An antibody Fv against a DUF6894 family protein from Aureimonas

The residue that stands out at this site is a glutamate. It sits in a loop of the target among small and greasy neighbours, glycine, serine and valine, and it offers a binder a full negative charge to work with. The target is a DUF6894 family protein from Aureimonas sp. SK2, and the sequence shown may be one domain of it.

Target sequence: MPRFFFHLFDGSEVVSDPEGMELAGLCEAKTEARADCRGFAVEELRSGRPFPIWSAVEICDGDGRVVHREWCRSLIPMTPIDHLRDPVAAEDAQRQAARGSRPGAGS

The binder is an antibody Fv, a VH and a VL domain, numbered here sequentially along each chain rather than by an antibody scheme.

Starting design, VH and VL: VH: EVQLVESGGGLVQPKGSLKLSCAASGFKFGDHSMNWVRQAPGKGLEWVARIERKAQKYVTYYADSVKDRFTISRDDSQSMLYLQMNNLKTEDTAMYYCVRSGREYWGQGTSVTVSS VL: DIQMTQSPASLSASVGETVTITCRASGNIDIFVAWFQQKQGKSPQLLVYNTDILGDGVPSRFSGSGSGTQYSLKINSLQPEDFGSYYCQHFSVYSWTFGGGTKLEIK

Here is the predicted structure of the unmutated complex.
């Protein structure tokens, strides 16, 4: 079974996975990365920090090649109605335009 | 406040050895990966090495230019970072900075001169 | 294997001017970029991390932007204390990579 590595980019640094995990394929690796994102997001919220919308888990294969990046913001479902007039997304987009990119991750 | 204080620099001959130290305070040292970065006189910044925290099994990474000659290590109980430099070359002459990962803080540096 | 090409290498400007420094990555680095200021005779200090988030105590006249392979640091209304060298940085699981630097001098 191929081995996958799950590196957390928490906004200000990378937290490497030196051991990795043998999984049947990329589908299983994405499920694991999503679980890692969920765990990190819960810990950030428990600690009083904002939801880490700009944090991600980067999946690497055994050759060190990045095969997928699972953004923590993918845990937040967005509906079509919300994307047109979402007050949070609109406010964040205006703040991002002032900063030139997007809102910062919690830390 | 975060403080990083390097020491152990000096003048050394080629093929010699030197051990740099960095004393850390003002943060939970064990929660951060630590790095060495160097700057040759009049030149830019060059990353040298990183050591991960305990949770990542203290895994180390090195720039190709120093691999097998330099060893990064840490002592979390004393909040100390080290760089053992062996088989030194004149191109290793630089100011060496201790740098914390994660909202990076830099020490003031310690100077290493490798000269005959 | 990412290389950072920073431009310009040097720049002369007057107090009150606005300047832009650019960093180009050899591949997509997905916003994991920081900017550092180094005043003459001093160690570098963090200005911007995660492309556009200001470090603690950094004046709002500094701003970062970019995505993909192109990143910029903008300094509005230069002050006397802003002269010095500036470096972009990308971080990965394995290494840090710095741009070649930009020396900002008073005209």
């Amino acid at each position: 079974m191929p081995r996958f590595f799950f590196h957390l980019f928490d906004g200000s640094e990378v937290v490497s996975d030196p051991e990795g995990m043998e999984l049947a394929g990329l589908c299983e690796a994405k499920t694991e990365a999503r679980a890692d994102c969920r765990g990190f997001a819960v810990e950030e919220l428990r600690s009083g920090r904002p939801f880490p919308i700009w944090s991600a888990v980067e999946i690497c294969d055994g050759d060190g090649r990045v095969v997928h990046r699972e953004w923590c913001r993918s845990l937040i479902p967005m509906t079509p109605i919300d994307h047109l007039r979402d007050p949070v997304a609109a406010e964040d987009a205006q703040r991002q335009a002032a900063r030139g990119s997007r809102p910062g991750a919690g830390s | 406040e975060v403080q990083l204080v390097e020491s152990g620099g000096g003048l050394v001959q080629p093929k010699g050895s030197l051990k740099l130290s960095c004393a850390a305070s003002g943060f939970k040292f064990g929660d951060h990966s630590m790095n060495w970065v160097r700057q040759a006189p009049g030149k830019g910044l060059e990353w040298v090495a990183r050591i991960e925290r305990k949770a990542q099994k203290y895994v180390t990474y090195y720039a190709d230019s120093v691999k097998d000659r330099f060893t990064i290590s840490r002592d979390d109980s004393q909040s100390m970072l080290y760089l053992q430099m062996n088989n030194l070359k004149t191109e290793d002459t630089a100011m060496y900075y201790c740098v914390r990962s994660g909202r990076e803080y830099w020490g003031q540096g310690t100077s290493v001169t490798v000269s005959s | 294997d990412i290389q950072m090409t920073q431009s310009p290498a040097s720049l002369s400007a007057s107090v009150g001017e606005t300047v832009t420094i650019t960093c180009r990555a050899s591949g997509n680095i997905d916003i994991f970029v920081a900017w550092f200021q180094q005043k003459q005779g001093k160690s570098p200090q963090l200005l911007v991390y995660n492309t556009d988030i200001l470090g603690d105590g950094v004046p709002s006249r500094f701003s970062g932007s970019g995505s993909g392979t192109q990143y910029s640091l903008k300094i509005n209304s230069l002050q006397p204390e802003d002269f010095g060298s500036y470096y972009c940085q990308h971080f990965s699981v394995y290494s840090w990579t710095f741009g070649g630097g930009t020396k900002l001098e008073i005209k």

Every structure and every outcome here is computed by a prediction model; nothing has been measured in an assay, and whether any of these designs really binds is unknown.

The glutamate is target Glu13. In the starting model, VH Arg53 in CDR-H2 forms a salt bridge with it, and VH Ser101 in CDR-H3 rests against it. Further along CDR-H2, VH Glu52 hydrogen-bonds to target Ser16, while VH Lys57 pairs with target Glu19 and lies against Pro18. VL covers the other side of the site. Its Asp30 forms a salt bridge with target Arg69, Phe32 contacts the aromatic pair Phe9 and Trp71, and Phe91 and Val93 in CDR-L3 also reach Phe9. So the site mixes charge with aromatic surface. This starting design is the first reference, and each round makes its substitutions on the reference of the moment.

The first round takes VH p.Ser101His, in CDR-H3. The change is computed to be unfavorable, so the starting design remains the reference. Ser101 lies against target Glu13, whereas the model cannot place His101 reliably, and no replacement contact can be read. Histidine is much larger than serine, and a plausible reading is that there is little spare room beside Glu13.

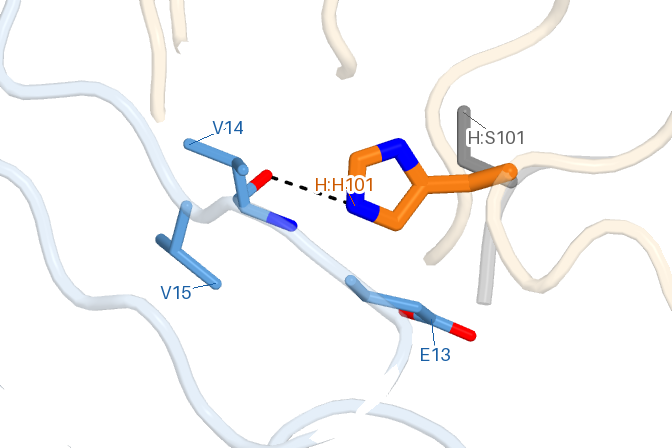
Close-up of VH p.Ser101His, with the old side chain in gray, the new one in orange and target residues Glu13, Val14 and Val15 in blue. Here and below, any dashes link polar atoms that lie close in one sampled model; the text counts only contacts that most of the models share.

The next round moves to CDR-L2 with VL p.Ile53Tyr. Predicted binding is essentially unchanged, and the reference stays put. Ile53 makes only a glancing contact with target Gly104; Tyr53 lies against target Arg102 instead. Around it, the VL Asn50 backbone hydrogen-bonds to Arg102, and VL Asp52 forms a salt bridge with the same arginine. The contacts do not explain why these additions bring no predicted gain.

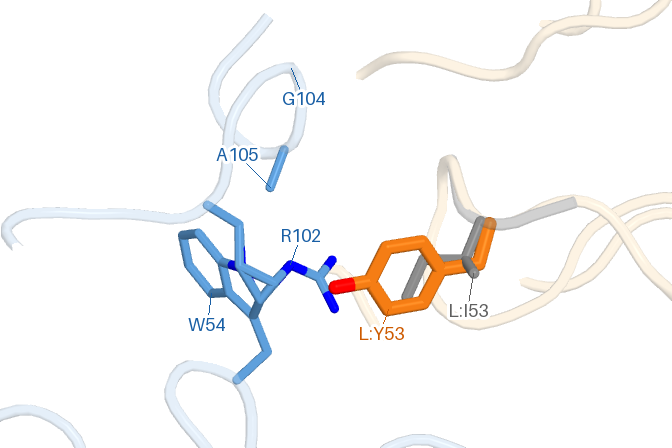
Close-up of VL p.Ile53Tyr with target residues Trp54, Arg102, Gly104 and Ala105.

VH p.Glu104Ser, back in CDR-H3, is computed to be favorable, and the design carrying it becomes the reference. Glu104 only grazes target Ser12, and Ser104 has no lasting contact with the target at all, so the benefit does not come from a new contact. One possibility is electrostatic: the substitution removes a negative charge close to the target's own Glu13.

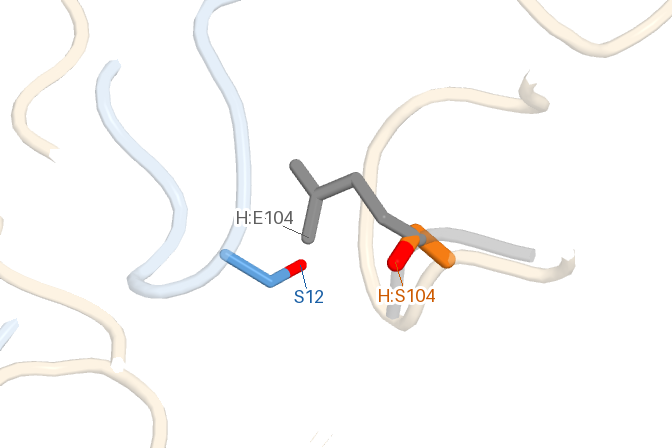
Close-up of VH p.Glu104Ser with target residue Ser12.

In CDR-H1, the substitution is VH p.Ser33Ile. The modelled interaction gets weaker, and the reference is kept. Ser33 lightly contacts target Glu13; Ile33 does the same and grazes Val14 as well, but VH Lys57 loses its contact with target Pro18. Isoleucine is bulkier than serine and cannot hydrogen-bond through its side chain, which probably makes it a poor neighbour for a charged glutamate.

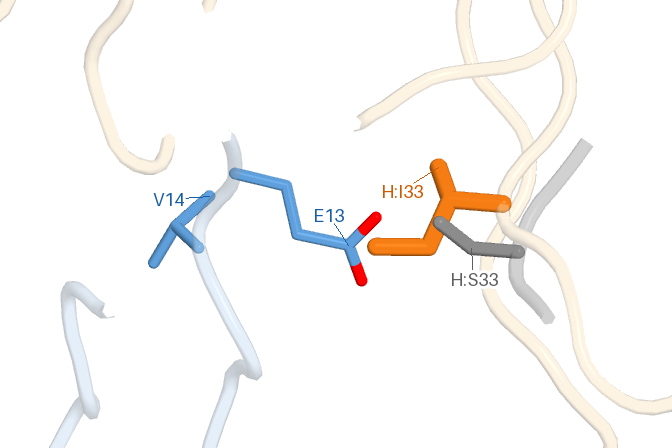
Close-up of VH p.Ser33Ile with target residues Glu13 and Val14.

Three substitutions then arrive together: VH p.Ser101Asn/VH p.Arg103His/VL p.Phe91Gln, two in CDR-H3 and one in CDR-L3. The set is predicted to diminish binding severely, and it is not carried forward. In the reference, Ser101 lies against Glu13, Arg103 brushes Ser12, and Phe91 covers Phe9, Ser12, Glu13 and Val14. None of the three replacements is placed with any certainty. Swapping an aromatic ring for a polar amide over Phe9 may well hurt, but the round cannot say which of the three substitutions does the damage.

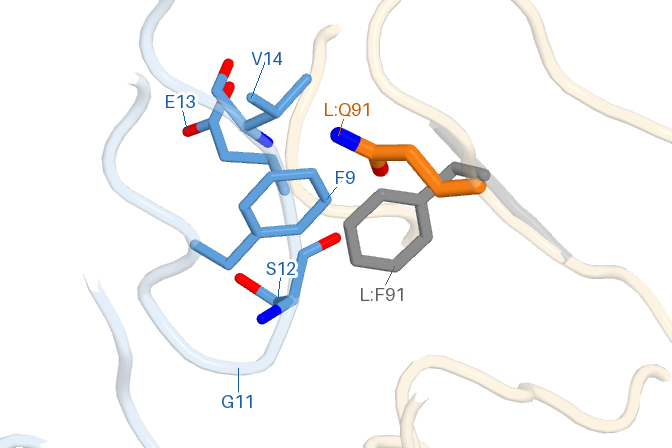
Close-up of VL p.Phe91Gln, laid onto the earlier design's pose, with target residues Phe9, Gly11, Ser12, Glu13 and Val14.

VH p.Arg103Phe tests one of those CDR-H3 positions alone, with a different side chain. The modelled interaction gets much weaker, and the reference holds. Arg103 has only a slight contact with target Ser12, and Phe103 has no dependable position in the model. So modest a contact hardly accounts for so large a loss. Arginine's positive charge, close to the acidic Glu13, may matter more than its direct touch suggests.

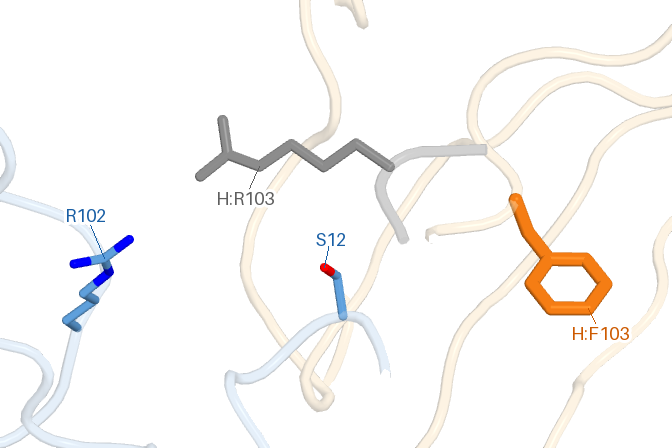
Close-up of VH p.Arg103Phe, laid onto the earlier design's pose, with target residues Ser12 and Arg102.

The following substitution, VH p.Glu52Arg, reverses a charge in CDR-H2. It is computed to be strongly unfavorable, and the reference does not change. Glu52 hydrogen-bonds to target Ser16, and the model gives no trustworthy placement for Arg52 that would replace the bond. The likely reason is that a longer side chain of opposite charge does not suit the place the glutamate occupies.

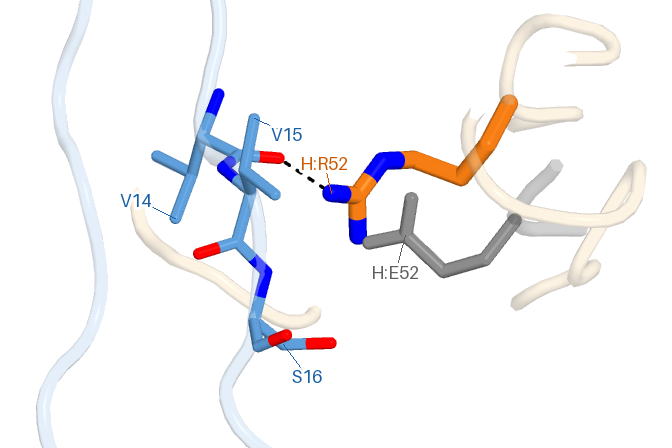
Close-up of VH p.Glu52Arg with target residues Val14, Val15 and Ser16.

VH p.Ser101Gly returns to the CDR-H3 position beside Glu13 and strips the side chain down to a hydrogen. This is predicted to boost binding, and the glycine enters the reference. Gly101 touches Ser12 and Glu13 only lightly, less than serine does. Elsewhere, VH Glu52 gains a hydrogen bond to the backbone of target Ser16 and sits closely against that residue, and VH Val59 contacts Pro18. In exchange, VL Tyr49 and VL Phe91 let go of Ser12. The smaller residue perhaps eases crowding at Glu13, which would also fit the poor result with histidine here.

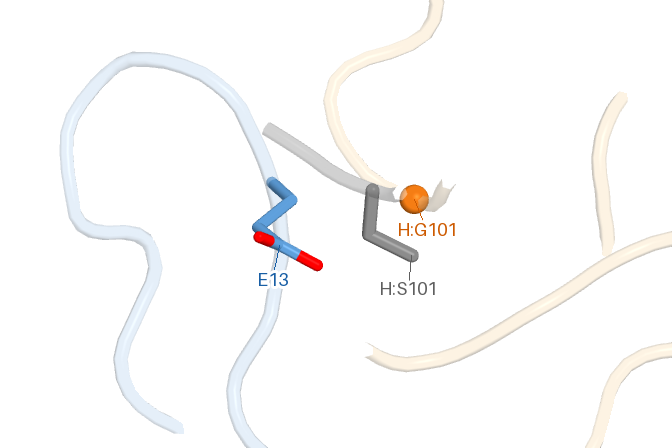
Close-up of VH p.Ser101Gly with target residue Glu13.

The next round changes only the light chain, with VL p.Asp52Phe/VL p.Phe91Leu/VL p.Tyr94Ser, one substitution in CDR-L2 and two in CDR-L3. Together they are computed to be favorable, and all three are taken into the reference. Asp52 has no lasting contact, whereas Phe52 lies against target Trp54, and VL Ile53 now reaches that tryptophan too. Leu91 keeps the contacts Phe91 had with Phe9, Glu13 and Val14. Ser94 gives up what Tyr94 held, namely contact with Cys60 and Gly64 and a hydrogen bond to the Gly64 backbone. VL Asp30 also settles against Arg69. An aromatic side chain facing Trp54 is a reasonable candidate for the gain, but the three substitutions are never separated, so the credit belongs to the set.

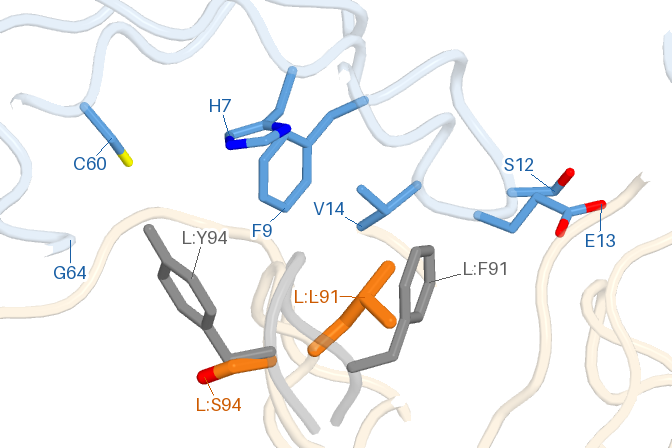
Close-up of VL p.Phe91Leu and VL p.Tyr94Ser with target residues His7, Phe9, Ser12, Glu13, Val14, Cys60 and Gly64.

Another light-chain set follows: VL p.Asn50Phe/VL p.Ile53Ala/VL p.Leu91Ile. It is predicted to diminish binding sharply, and the reference stays as it is. The Asn50 side chain hydrogen-bonds to the backbone of target Gly11; Phe50 trades that bond for contact with Gly11 and Trp54. Ala53 loses the Trp54 contact of Ile53, and Ile91 keeps only a thin hold on Phe9, Ser12 and Val14. On the heavy chain, the Ser33 backbone now hydrogen-bonds to Glu13 and Arg53 contacts Val15, but Arg50 and Glu52 lose their hydrogen bonds to Ser16. The lost polar contacts probably contribute, though no one substitution can be blamed from this round.

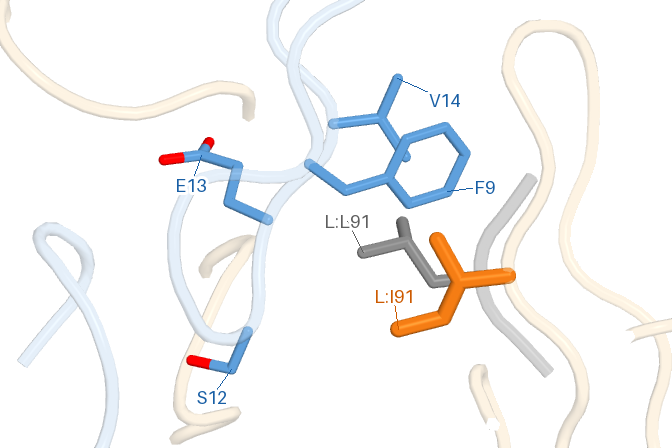
Close-up of VL p.Leu91Ile with target residues Phe9, Ser12, Glu13 and Val14.

VH p.Ser33Ile now comes back, on a reference that has changed since its first appearance. The modelled interaction becomes much weaker, a larger loss than before, and the substitution is left out. In this reference Ser33 hydrogen-bonds to target Glu13 rather than merely grazing it, and Ile33 is not confidently placed. An isoleucine side chain cannot make that hydrogen bond, which probably explains part of the loss.

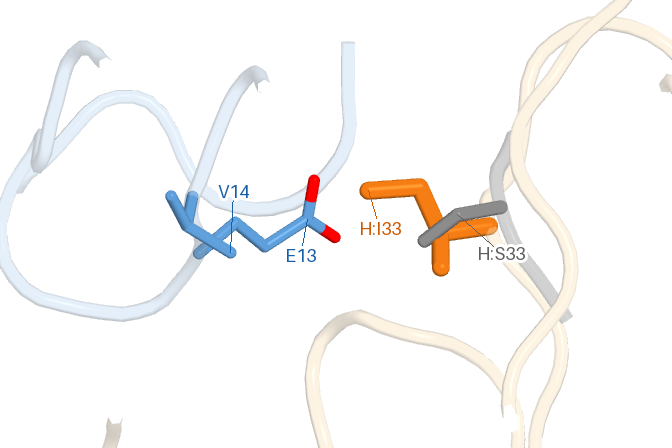
Close-up of VH p.Ser33Ile with target residues Glu13 and Val14.

VL p.Asn50Phe is next, this time on its own. Alone, it is computed to be strongly unfavorable, and Asn50 stays in the reference. Phe50 sits against Gly11, Trp54 and Trp71, but the hydrogen bond to the Gly11 backbone is gone. VL Asp30 loses its salt bridge with Arg69 and its contact with Trp71, and VL Leu91 loses Glu13. New hydrogen bonds do appear, from the VH Gly102 backbone to Glu13 and from the VL Ile29 backbone and VL His90 to Arg69. More aromatic contact evidently does not make up for the losses in the prediction, perhaps because the bulky ring disturbs its surroundings.

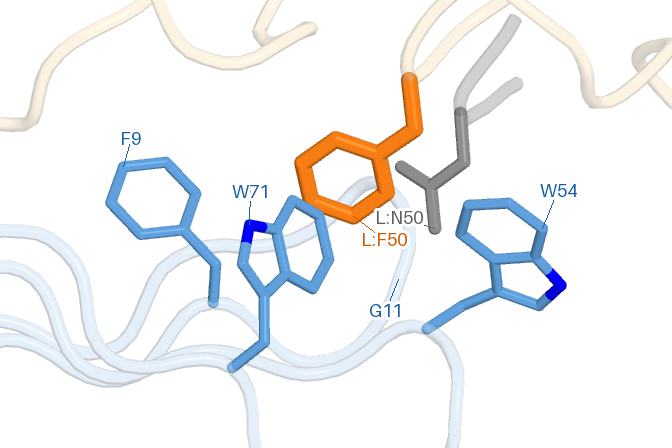
Close-up of VL p.Asn50Phe with target residues Phe9, Gly11, Trp54 and Trp71.

The next combination is VH p.Ser33Ile/VL p.Asn50Phe/VL p.Ile53Ala. Binding is predicted to fall steeply, and the reference is retained. The hydrogen bonds of Ser33 to Glu13 and of Asn50 to the Gly11 backbone, along with the contact of Ile53 with Trp54, have no readable replacements. Two of the three substitutions already carry a large predicted penalty alone, so the result is consistent with them, and the share due to Ala53 remains unknown.

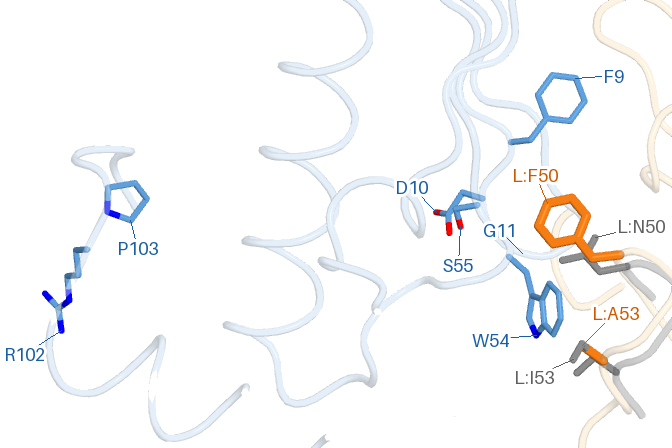
Close-up of VL p.Asn50Phe and VL p.Ile53Ala with target residues Phe9, Asp10, Gly11, Trp54, Ser55, Arg102 and Pro103.

VL p.Phe32Lys/VL p.Asn50Phe/VL p.Leu91Ile spans all three light-chain loops. The set is computed to be highly unfavorable, and nothing from it is adopted. Phe32 lies against Phe9, Arg69 and Trp71, and the model finds no dependable place for Lys32, Phe50 or Ile91. A lysine would bring positive charge close to the target's Arg69, which is a likely problem, but Asn50Phe is costly by itself and the contributions cannot be divided.

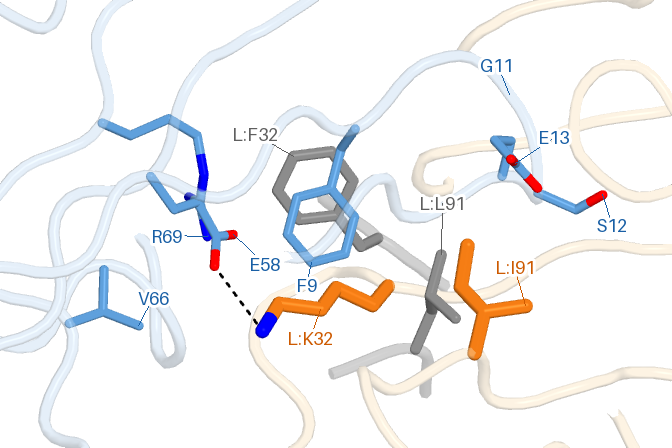
Close-up of VL p.Phe32Lys and VL p.Leu91Ile with target residues Phe9, Gly11, Ser12, Glu13, Glu58, Val66 and Arg69.

VL p.Leu91Ile then stands alone in CDR-L3. Even this conservative substitution makes the modelled interaction much weaker, and Leu91 remains. Leucine reaches Phe9, Glu13 and Val14, while isoleucine keeps only Glu13. VL Asn50 picks up a hydrogen bond to the Trp54 backbone, but VH Arg50 loses its bond to Ser16 and VH Arg53 its bond to the Val14 backbone. The two side chains are equal in size and greasiness, so the difference presumably lies in shape, with isoleucine branching closer to the backbone.

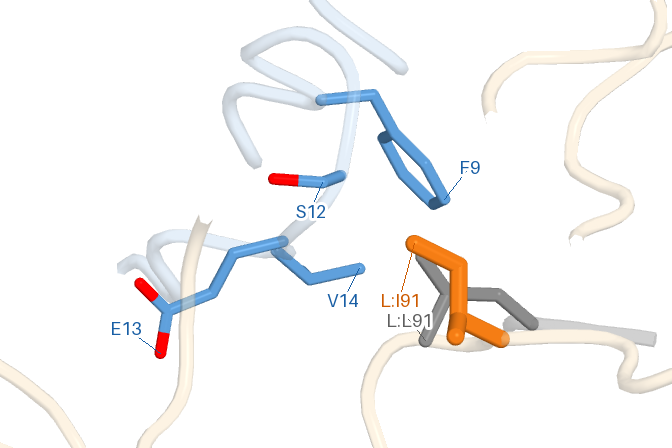
Close-up of VL p.Leu91Ile with target residues Phe9, Ser12, Glu13 and Val14.

The best design of the run is therefore the one carrying VH p.Ser101Gly/VH p.Glu104Ser/VL p.Asp52Phe/VL p.Phe91Leu/VL p.Tyr94Ser. Its binding is predicted to be far stronger than that of the starting design.

Best design, VH and VL: VH: EVQLVESGGGLVQPKGSLKLSCAASGFKFGDHSMNWVRQAPGKGLEWVARIERKAQKYVTYYADSVKDRFTISRDDSQSMLYLQMNNLKTEDTAMYYCVRGGRSYWGQGTSVTVSS VL: DIQMTQSPASLSASVGETVTITCRASGNIDIFVAWFQQKQGKSPQLLVYNTFILGDGVPSRFSGSGSGTQYSLKINSLQPEDFGSYYCQHLSVSSWTFGGGTKLEIK

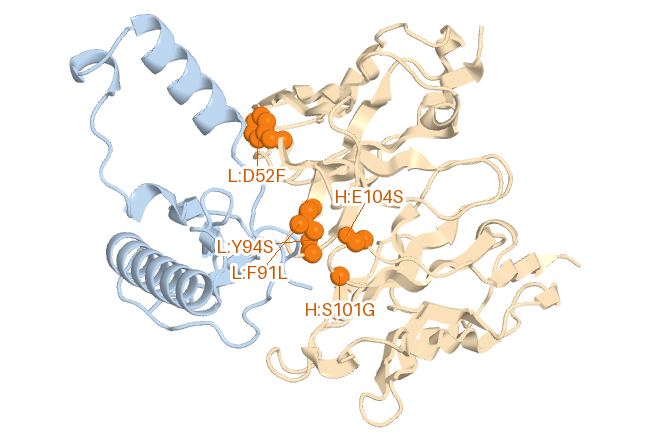
The whole final complex, with the target in pale blue, the binder in pale orange and the side chains that differ from the start as orange spheres.

What the predictions favor for this target is a binder that answers charge with charge on the heavy-chain side and covers aromatic surface with the light chain. In CDR-H2, VH Arg53 and VH Lys57 pair with target Glu13 and Glu19; neither is ever varied, so their importance rests on the modelled contacts alone. VH Glu52 serves Ser16, and arginine is a poor substitute there. Next to Glu13, small residues do best: serine rather than isoleucine at VH 33, and glycine over serine at VH 101, where histidine is worse. In CDR-H3, arginine at VH 103 is worth keeping over phenylalanine, and serine is preferred to glutamate at VH 104.

On the light chain, VL 50 calls for asparagine, whose side chain holds the Gly11 backbone, and not for a large aromatic. VL 91 suits leucine far better than isoleucine; whether leucine also beats the original phenylalanine is not settled, because that change came with two others. Phenylalanine at VL 52, facing Trp54, carries the same doubt. VL Phe32 and VL Asp30 look well matched to the Phe9, Arg69 and Trp71 surface, though lysine at 32 is tried only alongside a substitution that is harmful alone. The things to avoid are bulk beside Glu13, loss of the hydrogen bonds to Ser16 and Gly11, and the assumption that more greasy contact must mean stronger predicted binding.